The target is the plasmid pRiA4b Orf3-like domain-containing protein from Alphaproteobacteria.

Target sequence: MTADALVILRIELLHTEPLVWRRVAVRGTTSLAALHKIIQAAMGWLDYHLWEFEVEGATYGLPDPDGMDWGRTIKRASTIKLQKLLDAGVETFGYVYDMGDNWEHQIIIERVEAAQPDQPYPQFLGGERRCPPEDCGGVPGYYDFLDDIAEPDKGRGSKKKKEALDWYGGPYDPDDIDEEQIRITLKRIANASRMKKAVNP

Starting antibody Fv, with VH and VL each numbered sequentially: VH: QVQLVQSGAEVKKPGASVKVSCKAFGYTFTRFVLHWVRQAPGQGLEWVGWINPKDGNTNYAQKFQGRVTMTRDTSISTAYMELSRLRSDDTAVYYCARHNHRQNAFDIWGQGTMVTVSS VL: DIQMTQSPSSVSASVGDRVTIACRASESIGKWLNWYQQRPGKAPQLLIYAASSLQSGVPSRFSGSGSGTDFTLTINSLQPEDFATYYCQQIELGIATFGGGTKLEIK

The predicted pose of the binder on its target:
């Protein structure tokens, strides 16, 4: 129908309280592989782990080139675009980052609008709560980390606090999402997409 | 106390393969990504790729895709980089480096491994 | 990919001098720029991360500044051990990029 759809996505990190969430605007021509990069930037993840999307029972990611996915069918995320999900009436789908820490996200297609041809996408529309530190041990490790850093500087828990902050490398503010950096990184993703199209006549 | 210790110098002929090791001491090996960086004689630093020891996930610079393989053995806290189909312009010192996630920088470097490729 | 351009490629200076080395990113990278020092025959060592944060153990005569695309490393009152090659670096979404280096030589 229209190849210029703008999709408003809400991305929620499951099992977090207060909820860690983001909202972005992306083109309907965005592949799930590109969406992975957008989610990484918007959440503040470092893109050092495996990841998968779950869309109506189908798994999309990076299949093993030798076909050794242990009886699982993993479709290549670069071959499917958000427009196909829209055409199929998909309203929500899943995304998991880090198969060990199991960071589960729900992605909600909030609305679809007409994209403006001259506007860069993706764009950041808002969010709350800092993502948990990479490799902190999933949701249980995240809450252990938060408990440790909340200890007083002196007394029984001060050693655990020092160890947690030394591992992290400094103070952690759960309310600071570093929005300026999110916008910078998303702008670079948008620029890279435009340069790729310009080379392909 | 925290350090990365690499294997010794290698001399190889064109077309051969080389495997360099990097052993971690004084920290939890699986909690930090390791990068590989090379430096040809008289030249700057060139990023080769990384491995996450936690799950074995890797990413390689486009230039090395198809010729480099990074692995690890968590039981001995050791990462490996293997480069195949060697050419004379692969002659370089190869470094491993630890990625400190908060700093977003390489805070600990191995001493380097000289790989010389000559006929 | 981001291109990192350092200038000058080399600079000659005397002990006690103040030296400034520049690094320019081809696009804005925010604050996440690192500086490394490499003495002859040695591995690089981290000097500065996040544009201006001094790594532990680095003397206070080193400082970094900048954000966006333009960054500088300043060395106040050069010492003999500071004659080395300096590299800027950026890392984003699993991709690391180094500048070409600046060799600081004794005059």
């Amino acid at each position: 129908m229209t190849a210029d759809a703008l999709v408003i996505l809400r991305i929620e990190l499951l099992h977090t309280e207060p909820l860690v969430w983001r909202r972005v605007a992306v083109r309907g021509t965005t592949s799930l592989a590109a969406l992975h990069k957008i989610i990484q930037a918007a959440m503040g993840w470092l893109d050092y782990h495996l990841w998968e999307f779950e869309v109506e029972g189908a798994t999309y990611g990076l299949p093993d080139p030798d076909g050794m996915d242990w009886g699982r069918t993993i479709k290549r995320a670069s071959t499917i675009k958000l427009q196909k999900l829209l055409d199929a009436g998909v309203e929500t789908f899943g995304y998991v980052y880090d198969m060990g820490d199991n960071w589960e996200h729900q992605i909600i297609i909030e609305r679809v609008e007409a994209a403006q041809p001259d506007q860069p996408y993706p764009q950041f529309l808002g969010g709350e709560r800092r993502c948990p530190p990479e490799d902190c041990g999933g949701v249980p490790g995240y809450y252990d980390f938060l408990d440790d850093i909340a200890e007083p500087d002196k007394g029984r828990g001060s050693k655990k606090k020092k160890e947690a902050l030394d591992w992290y490398g400094g103070p952690y503010d759960p309310d600071d999402i570093d929005e300026e950096q999110i916008r910078i990184t998303l702008k670079r993703i948008a620029n890279a997409s435009r340069m790729k199209k310009a080379v392909n006549p | 106390q925290v350090q990365l210790v690499q294997s010794g110098a290698e001399v190889k002929k064109p077309g051969a393969s080389v495997k360099v090791s990097c052993k971690a001491f004084g920290y939890t090996f699986t909690r930090f990504v390791l990068h590989w960086v090379r430096q040809a004689p008289g030249q700057g630093l060139e990023w080769v790729g990384w491995i996450n020891p936690k799950d074995g996930n890797t990413n390689y610079a486009q230039k090395f895709q198809g010729r480099v393989t990074m692995t690890r053995d968590t039981s001995i806290s050791t990462a490996y980089m293997e480069l195949s189909r060697l050419r004379s312009d692969d002659t370089a010192v190869y470094y491993c480096a630890r990625h400190n996630h908060r700093q977003n920088a390489f805070d600990i470097w191995g001493q380097g491994t000289m790989v010389t490729v000559s006929s | 990919d981001i291109q990192m351009t350092q200038s000058p490629s080399s600079v000659s200076a005397s002990v006690g001098d103040r030296v400034t080395i520049a690094c320019r990113a081809s696009e804005s990278i925010g604050k996440w720029l690192n500086w490394y020092q490499q003495r002859p025959g040695k591995a690089p060592q981290l000097l500065i991360y996040a544009a201006s944060s001094l790594q532990s153990g680095v003397p206070s005569r080193f400082s970094g500044s900048g954000s966006g695309t333009d960054f500088t490393l300043t060395i106040n009152s050069l010492q003999p051990e500071d004659f080395a090659t300096y590299y800027c670096q950026q890392i984003e979404l699993g991709i690391a990029t180094f500048g070409g280096g600046t060799k600081l030589e004794i005059k």

All structures and binding effects here are model predictions, so experiments might show something different.

## Variant 1: VL G30Y

Is VL G30Y likely to make the binder stickier toward the target?

Result: No, it is predicted to be far less sticky than the starting design, our first template. This CDR-L1 glycine only grazes target Q181 and I184. With tyrosine, the complex cannot be modelled reliably, so there are no new contacts to inspect. Perhaps a large ring has no room beside the target helix. Glycine stays.

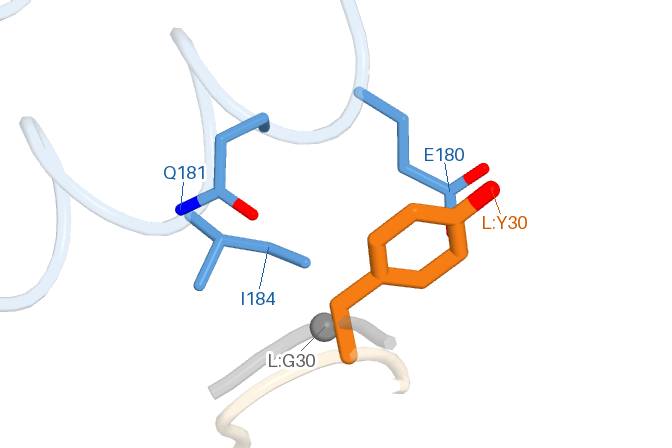
VL G30Y near target E180, Q181 and I184, with the old residue gray, the new one orange and target residues blue. In every panel, a dashed line is a polar contact in that particular model; only those that persist from model to model count as bonds in the text.

## Variant 2: VL G94L

Suppose we swap in VL G94L. Would that be an upgrade for binding?

Result: No, a large predicted downgrade. G94, in CDR-L3, lies lightly against target loop residues L46 and Y48, and leucine leaves no trustworthy bound structure. The spot may need glycine's small size or its backbone freedom. The template is unchanged.

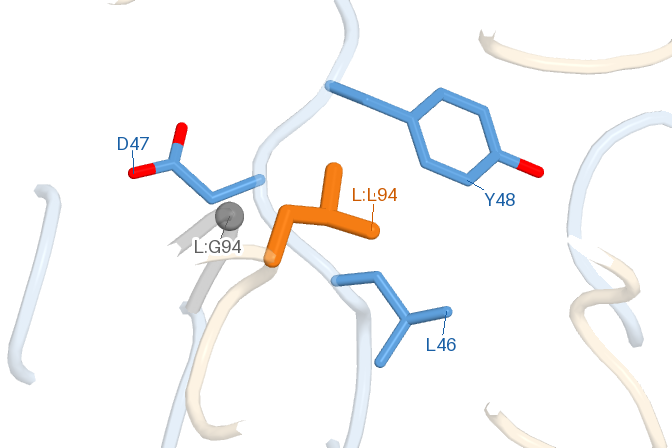
VL G94L beside target L46, D47 and Y48.

## Variant 3: VL E92N

Would the VL E92N variant be a stronger or a weaker candidate for binding?

Result: Weaker, the prediction suggests. The CDR-L3 glutamate rests against a target helix, hydrogen bonding to T185 and forming a salt bridge with R188. Asparagine hydrogen bonds to both, and VH N57 gains a bond to the backbone of target H49. A neutral amide cannot form the salt bridge, however, which probably explains the loss. E92 stays.

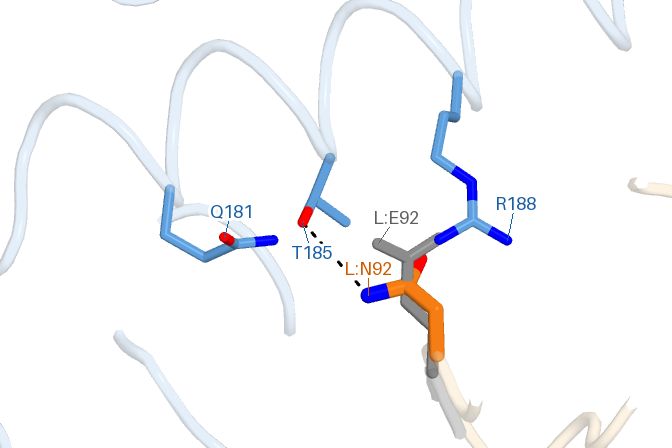
VL E92N with target Q181, T185 and R188.

## Variant 4: VL E92L

Is VL E92L likely to be harmful to binding?

Result: Yes, it is predicted to be harmful. Leucine still leans on target R188 but gives up both the salt bridge and the hydrogen bond to T185. New packing elsewhere, against target D47, E134 and I189, does not compensate. With polar and nonpolar replacements both falling short, the negative charge appears to matter, and the template keeps it.

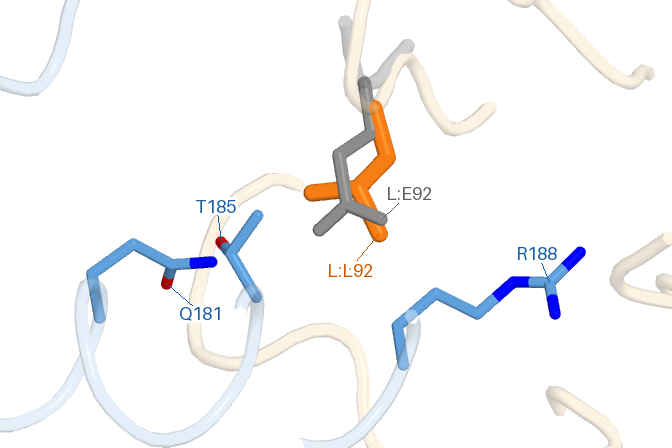
VL E92L with target Q181, T185 and R188.

## Variant 5: VL L93V

Does VL L93V help or hurt?

Result: It hurts predicted binding badly. In the template, this CDR-L3 leucine nestles against target Q40 and T185, both in helices. With valine, the binder's placement becomes uncertain. Valine is shorter and branches nearer the backbone, so it may be unable to fill the same space. Leucine stays.

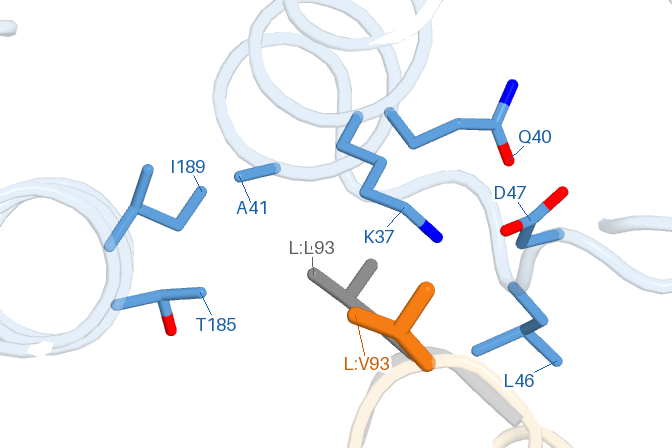
VL L93V among target K37, Q40, A41, L46, D47, T185 and I189.

## Variant 6: VL L93I

Can you tell me whether the VL L93I substitution tends to improve or spoil binding?

Result: It is predicted to spoil it severely. Isoleucine keeps leucine's contact with target T185 but trades Q40 for A41 and D47. VL E92 loses its hydrogen bond to T185, although VL G94 and VH N57 gain bonds to the target backbone. Since leucine and isoleucine are equal in size, shape is the likely issue. The template stands.

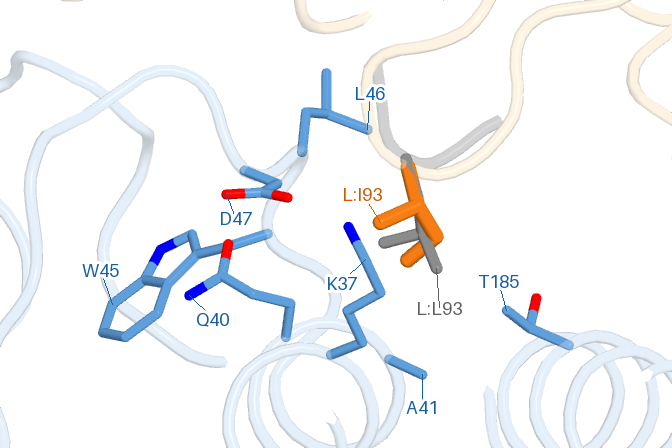
VL L93I among target K37, Q40, A41, W45, L46, D47 and T185.

## Variant 7: VL I29N

Is VL I29N likely to make the binder stickier?

Result: No, it is modelled as less sticky. I29, in CDR-L1, hydrogen bonds through its backbone to target Q181, and asparagine also bonds to Q181. Elsewhere, VH N57 gains a bond to the backbone of target H49, while VL E92 loses its bond to target T185. The cost may therefore be indirect, through a disturbed CDR-L3. I29 stays.

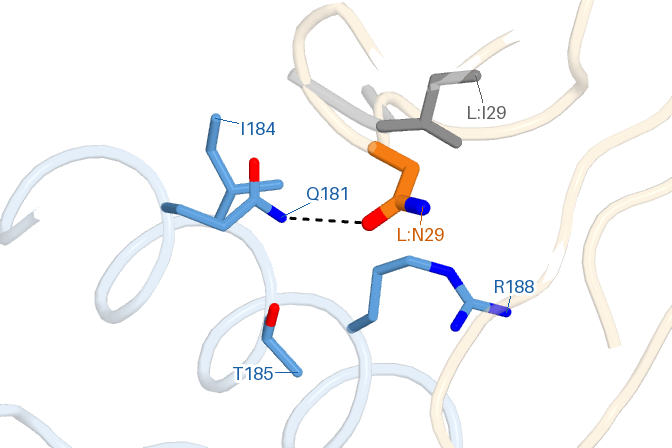
VL I29N near target Q181, I184, T185 and R188.

## Variant 8: VL L93H

Suppose we put in VL L93H. Would that be an upgrade?

Result: No, a steep downgrade in computed binding. Where leucine sits snugly against target Q40 and T185, histidine only skims them, along with K37 and D47. VL E92 also loses its packing against T185, and VL E27 its hydrogen bond to target N191. A flat, polar ring seems a poor match for this space, and the substitution is dropped.

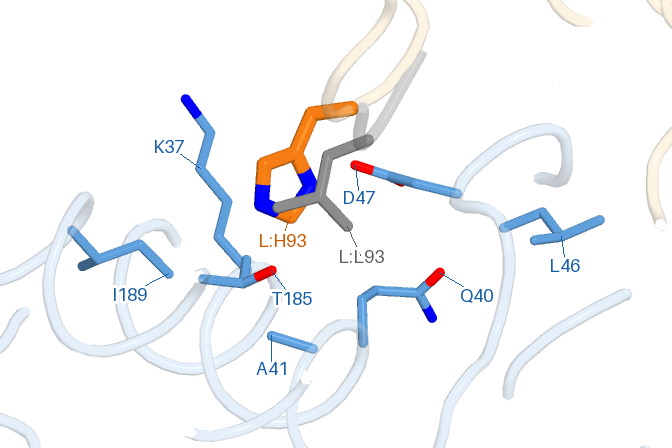
VL L93H among target K37, Q40, A41, L46, D47, T185 and I189.

## Variant 9: VH F32H

Would the VH F32H variant be a stronger or a weaker candidate?

Result: Stronger, according to the prediction. Neither phenylalanine nor the smaller, more polar histidine makes a lasting target contact from this CDR-H1 position. VH H101 newly touches target E134, which might reflect a shift in the neighbouring loop, but the contacts do not really explain the gain. This variant becomes the template.

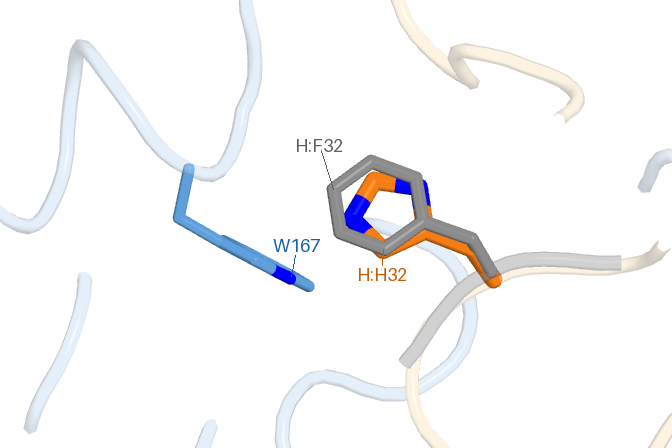
VH F32H near target W167.

## Variant 10: VL L93R

Is VL L93R likely to harm binding?

Result: Yes, harm is expected. In the new template, leucine contacts target Q40, D47 and T185. Arginine retains only D47, forming no salt bridge despite their opposite charges. VL E92 loses its packing against T185, and the VH loops both gain and lose contacts. Leucine's particular shape again seems to fit best, so it stays.

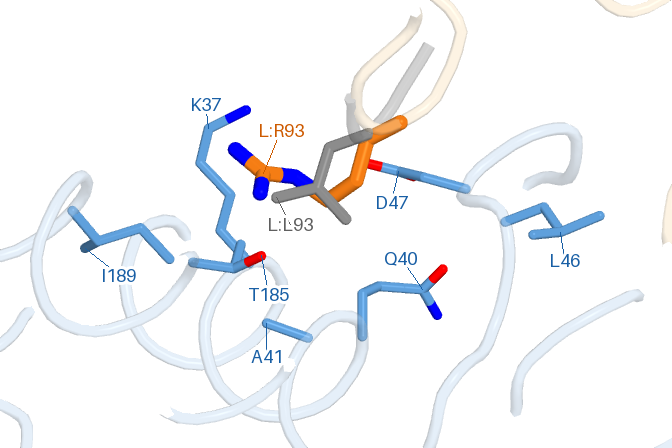
VL L93R among target K37, Q40, A41, L46, D47, T185 and I189.

## Variant 11: VH D55E

Does VH D55E help or hurt?

Result: It helps predicted binding. In the template, this CDR-H2 aspartate hydrogen bonds to the backbone of target L50. Glutamate keeps that bond, adds others to target H49 and the M99 backbone, and lies against H49 and L50. Its extra methylene probably supplies the reach, outweighing the nearby negative charge of target D98 and the lost contact between VH K54 and H49. E55 joins H32 in the template.

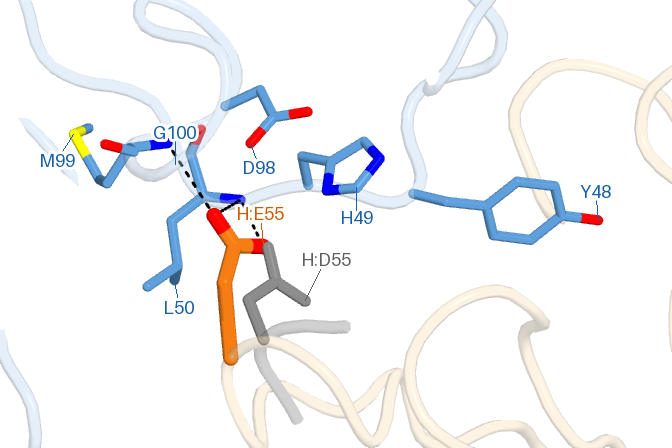
VH D55E with target Y48, H49, L50, D98, M99 and G100.

## Variant 12: VH R102G

Would you say that VH R102G tends to improve or spoil binding?

Result: It is predicted to improve it. The CDR-H3 arginine lies along target W167, Y168 and G169, hydrogen bonding to the backbones of the first two. Glycine instead makes a backbone-to-backbone bond with Y168. VH R31 and H32 now settle against W167, and VH H101 bonds to the backbone of target E134, although some contacts with target L46, D47 and Y48 disappear. Removing the long side chain may let both loops seat more comfortably. G102 enters the template.

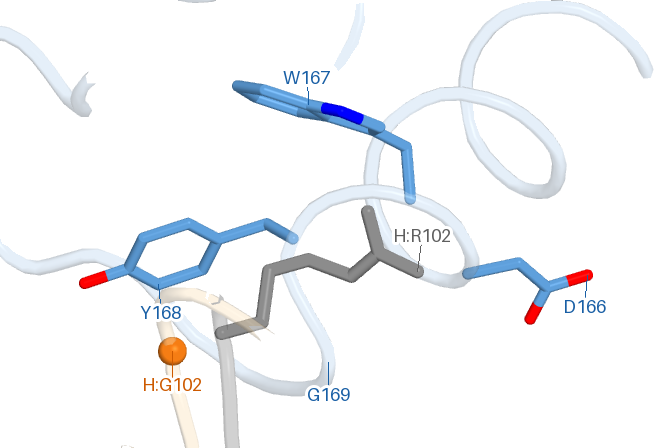
VH R102G beside target D166, W167, Y168 and G169.

## Variant 13: VH T30S

Is VH T30S likely to make the binder stickier?

Result: No, predicted stickiness is about the same. Threonine and serine each just brush target D135 from CDR-H1, so the methyl group that distinguishes them appears to contribute little. The template keeps T30.

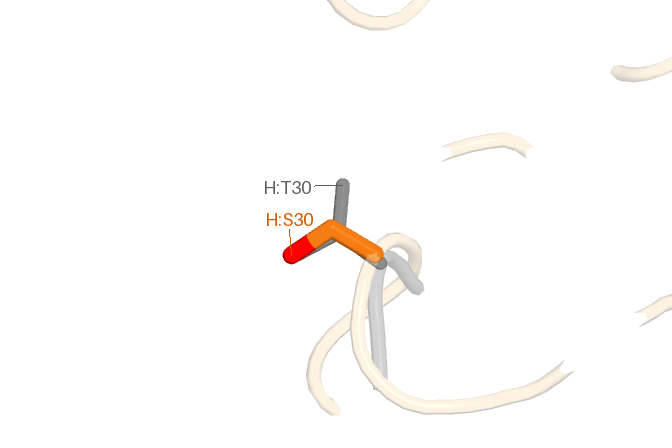
VH T30S, with no target residue near enough to be drawn.

## Variant 14: VH H101L

Suppose we swap in VH H101L. Would that be an upgrade?

Result: No, the prediction is more of a wash. The CDR-H3 histidine fits against target E134, W167 and Y168, hydrogen bonding to D135 and the E134 backbone. Leucine preserves the packing without those bonds, while VH Q103 and N104 lose touch with target G169 and L46, respectively. Filling the space may matter more here than hydrogen bonding. H101 stays.

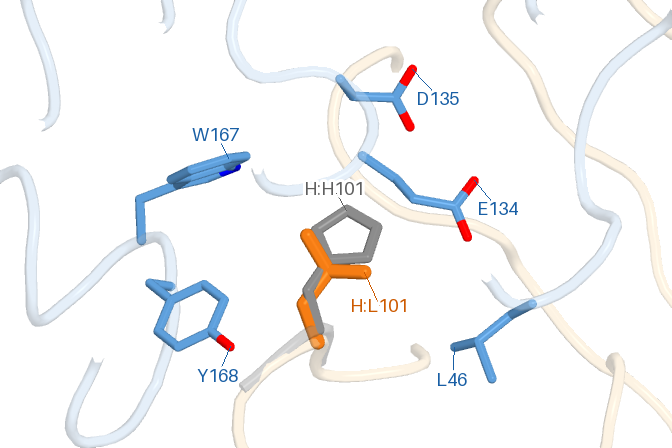
VH H101L among target L46, E134, D135, W167 and Y168.

## Variant 15: VL I29E

Would the VL I29E variant be a stronger or a weaker candidate?

Result: Neither; its modelled binding seems equivalent. In this template, isoleucine has only glancing contact with target Q181, I184 and R188, whereas glutamate forms a salt bridge with R188. That arginine already pairs with VL E27 and E92, so another acidic partner may add little. The template keeps I29.

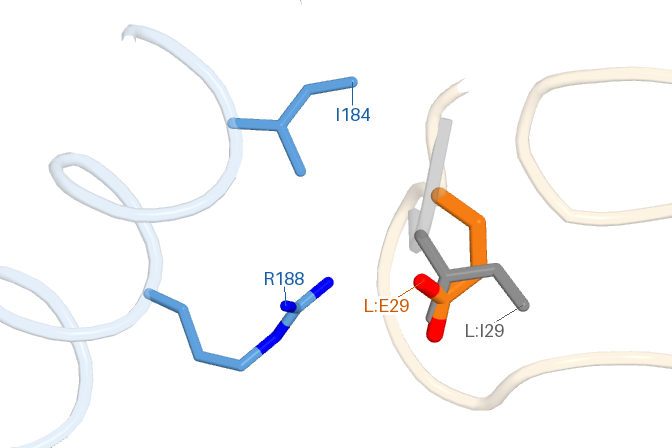
VL I29E near target I184 and R188.

## What this target wants

The best design overall carries VH F32H, D55E and R102G, and is predicted to bind far better than the start, with a confidently modelled interface.

Final sequence: VH: QVQLVQSGAEVKKPGASVKVSCKAFGYTFTRHVLHWVRQAPGQGLEWVGWINPKEGNTNYAQKFQGRVTMTRDTSISTAYMELSRLRSDDTAVYYCARHNHGQNAFDIWGQGTMVTVSS VL: DIQMTQSPSSVSASVGDRVTIACRASESIGKWLNWYQQRPGKAPQLLIYAASSLQSGVPSRFSGSGSGTDFTLTINSLQPEDFATYYCQQIELGIATFGGGTKLEIK

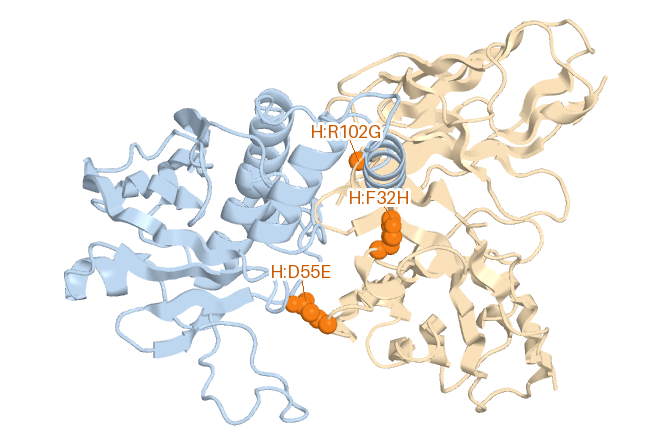
The whole final complex, target pale blue and binder pale orange, with the substitutions VH F32H, D55E and R102G as orange spheres.

On VH, the predictions favor glutamate at 55, long enough to reach target H49, L50 and M99. They also favor glycine at 102 against the backbone of target Y168, and histidine at 32, which ends up beside target W167. Position 101 accepts histidine or leucine, and position 30 threonine or serine. VH V33, H35, W50 and H99 surround target Y48, VH N52 and N57 bond to its backbone, and VH K54 pairs with target D98, D101 and D135, though no variant tests these positions.

On VL, the predictions favor a negative charge at 92 facing target R188, leucine at 93 against target Q40 and T185, and glycines at 30 and 94. They argue against bulky replacements for those glycines, neutral residues at 92, asparagine at 29, and even close relatives of leucine at 93. Extra hydrogen bonds or salt bridges do not guarantee better predicted binding; a side chain's length and shape appear to count at least as much.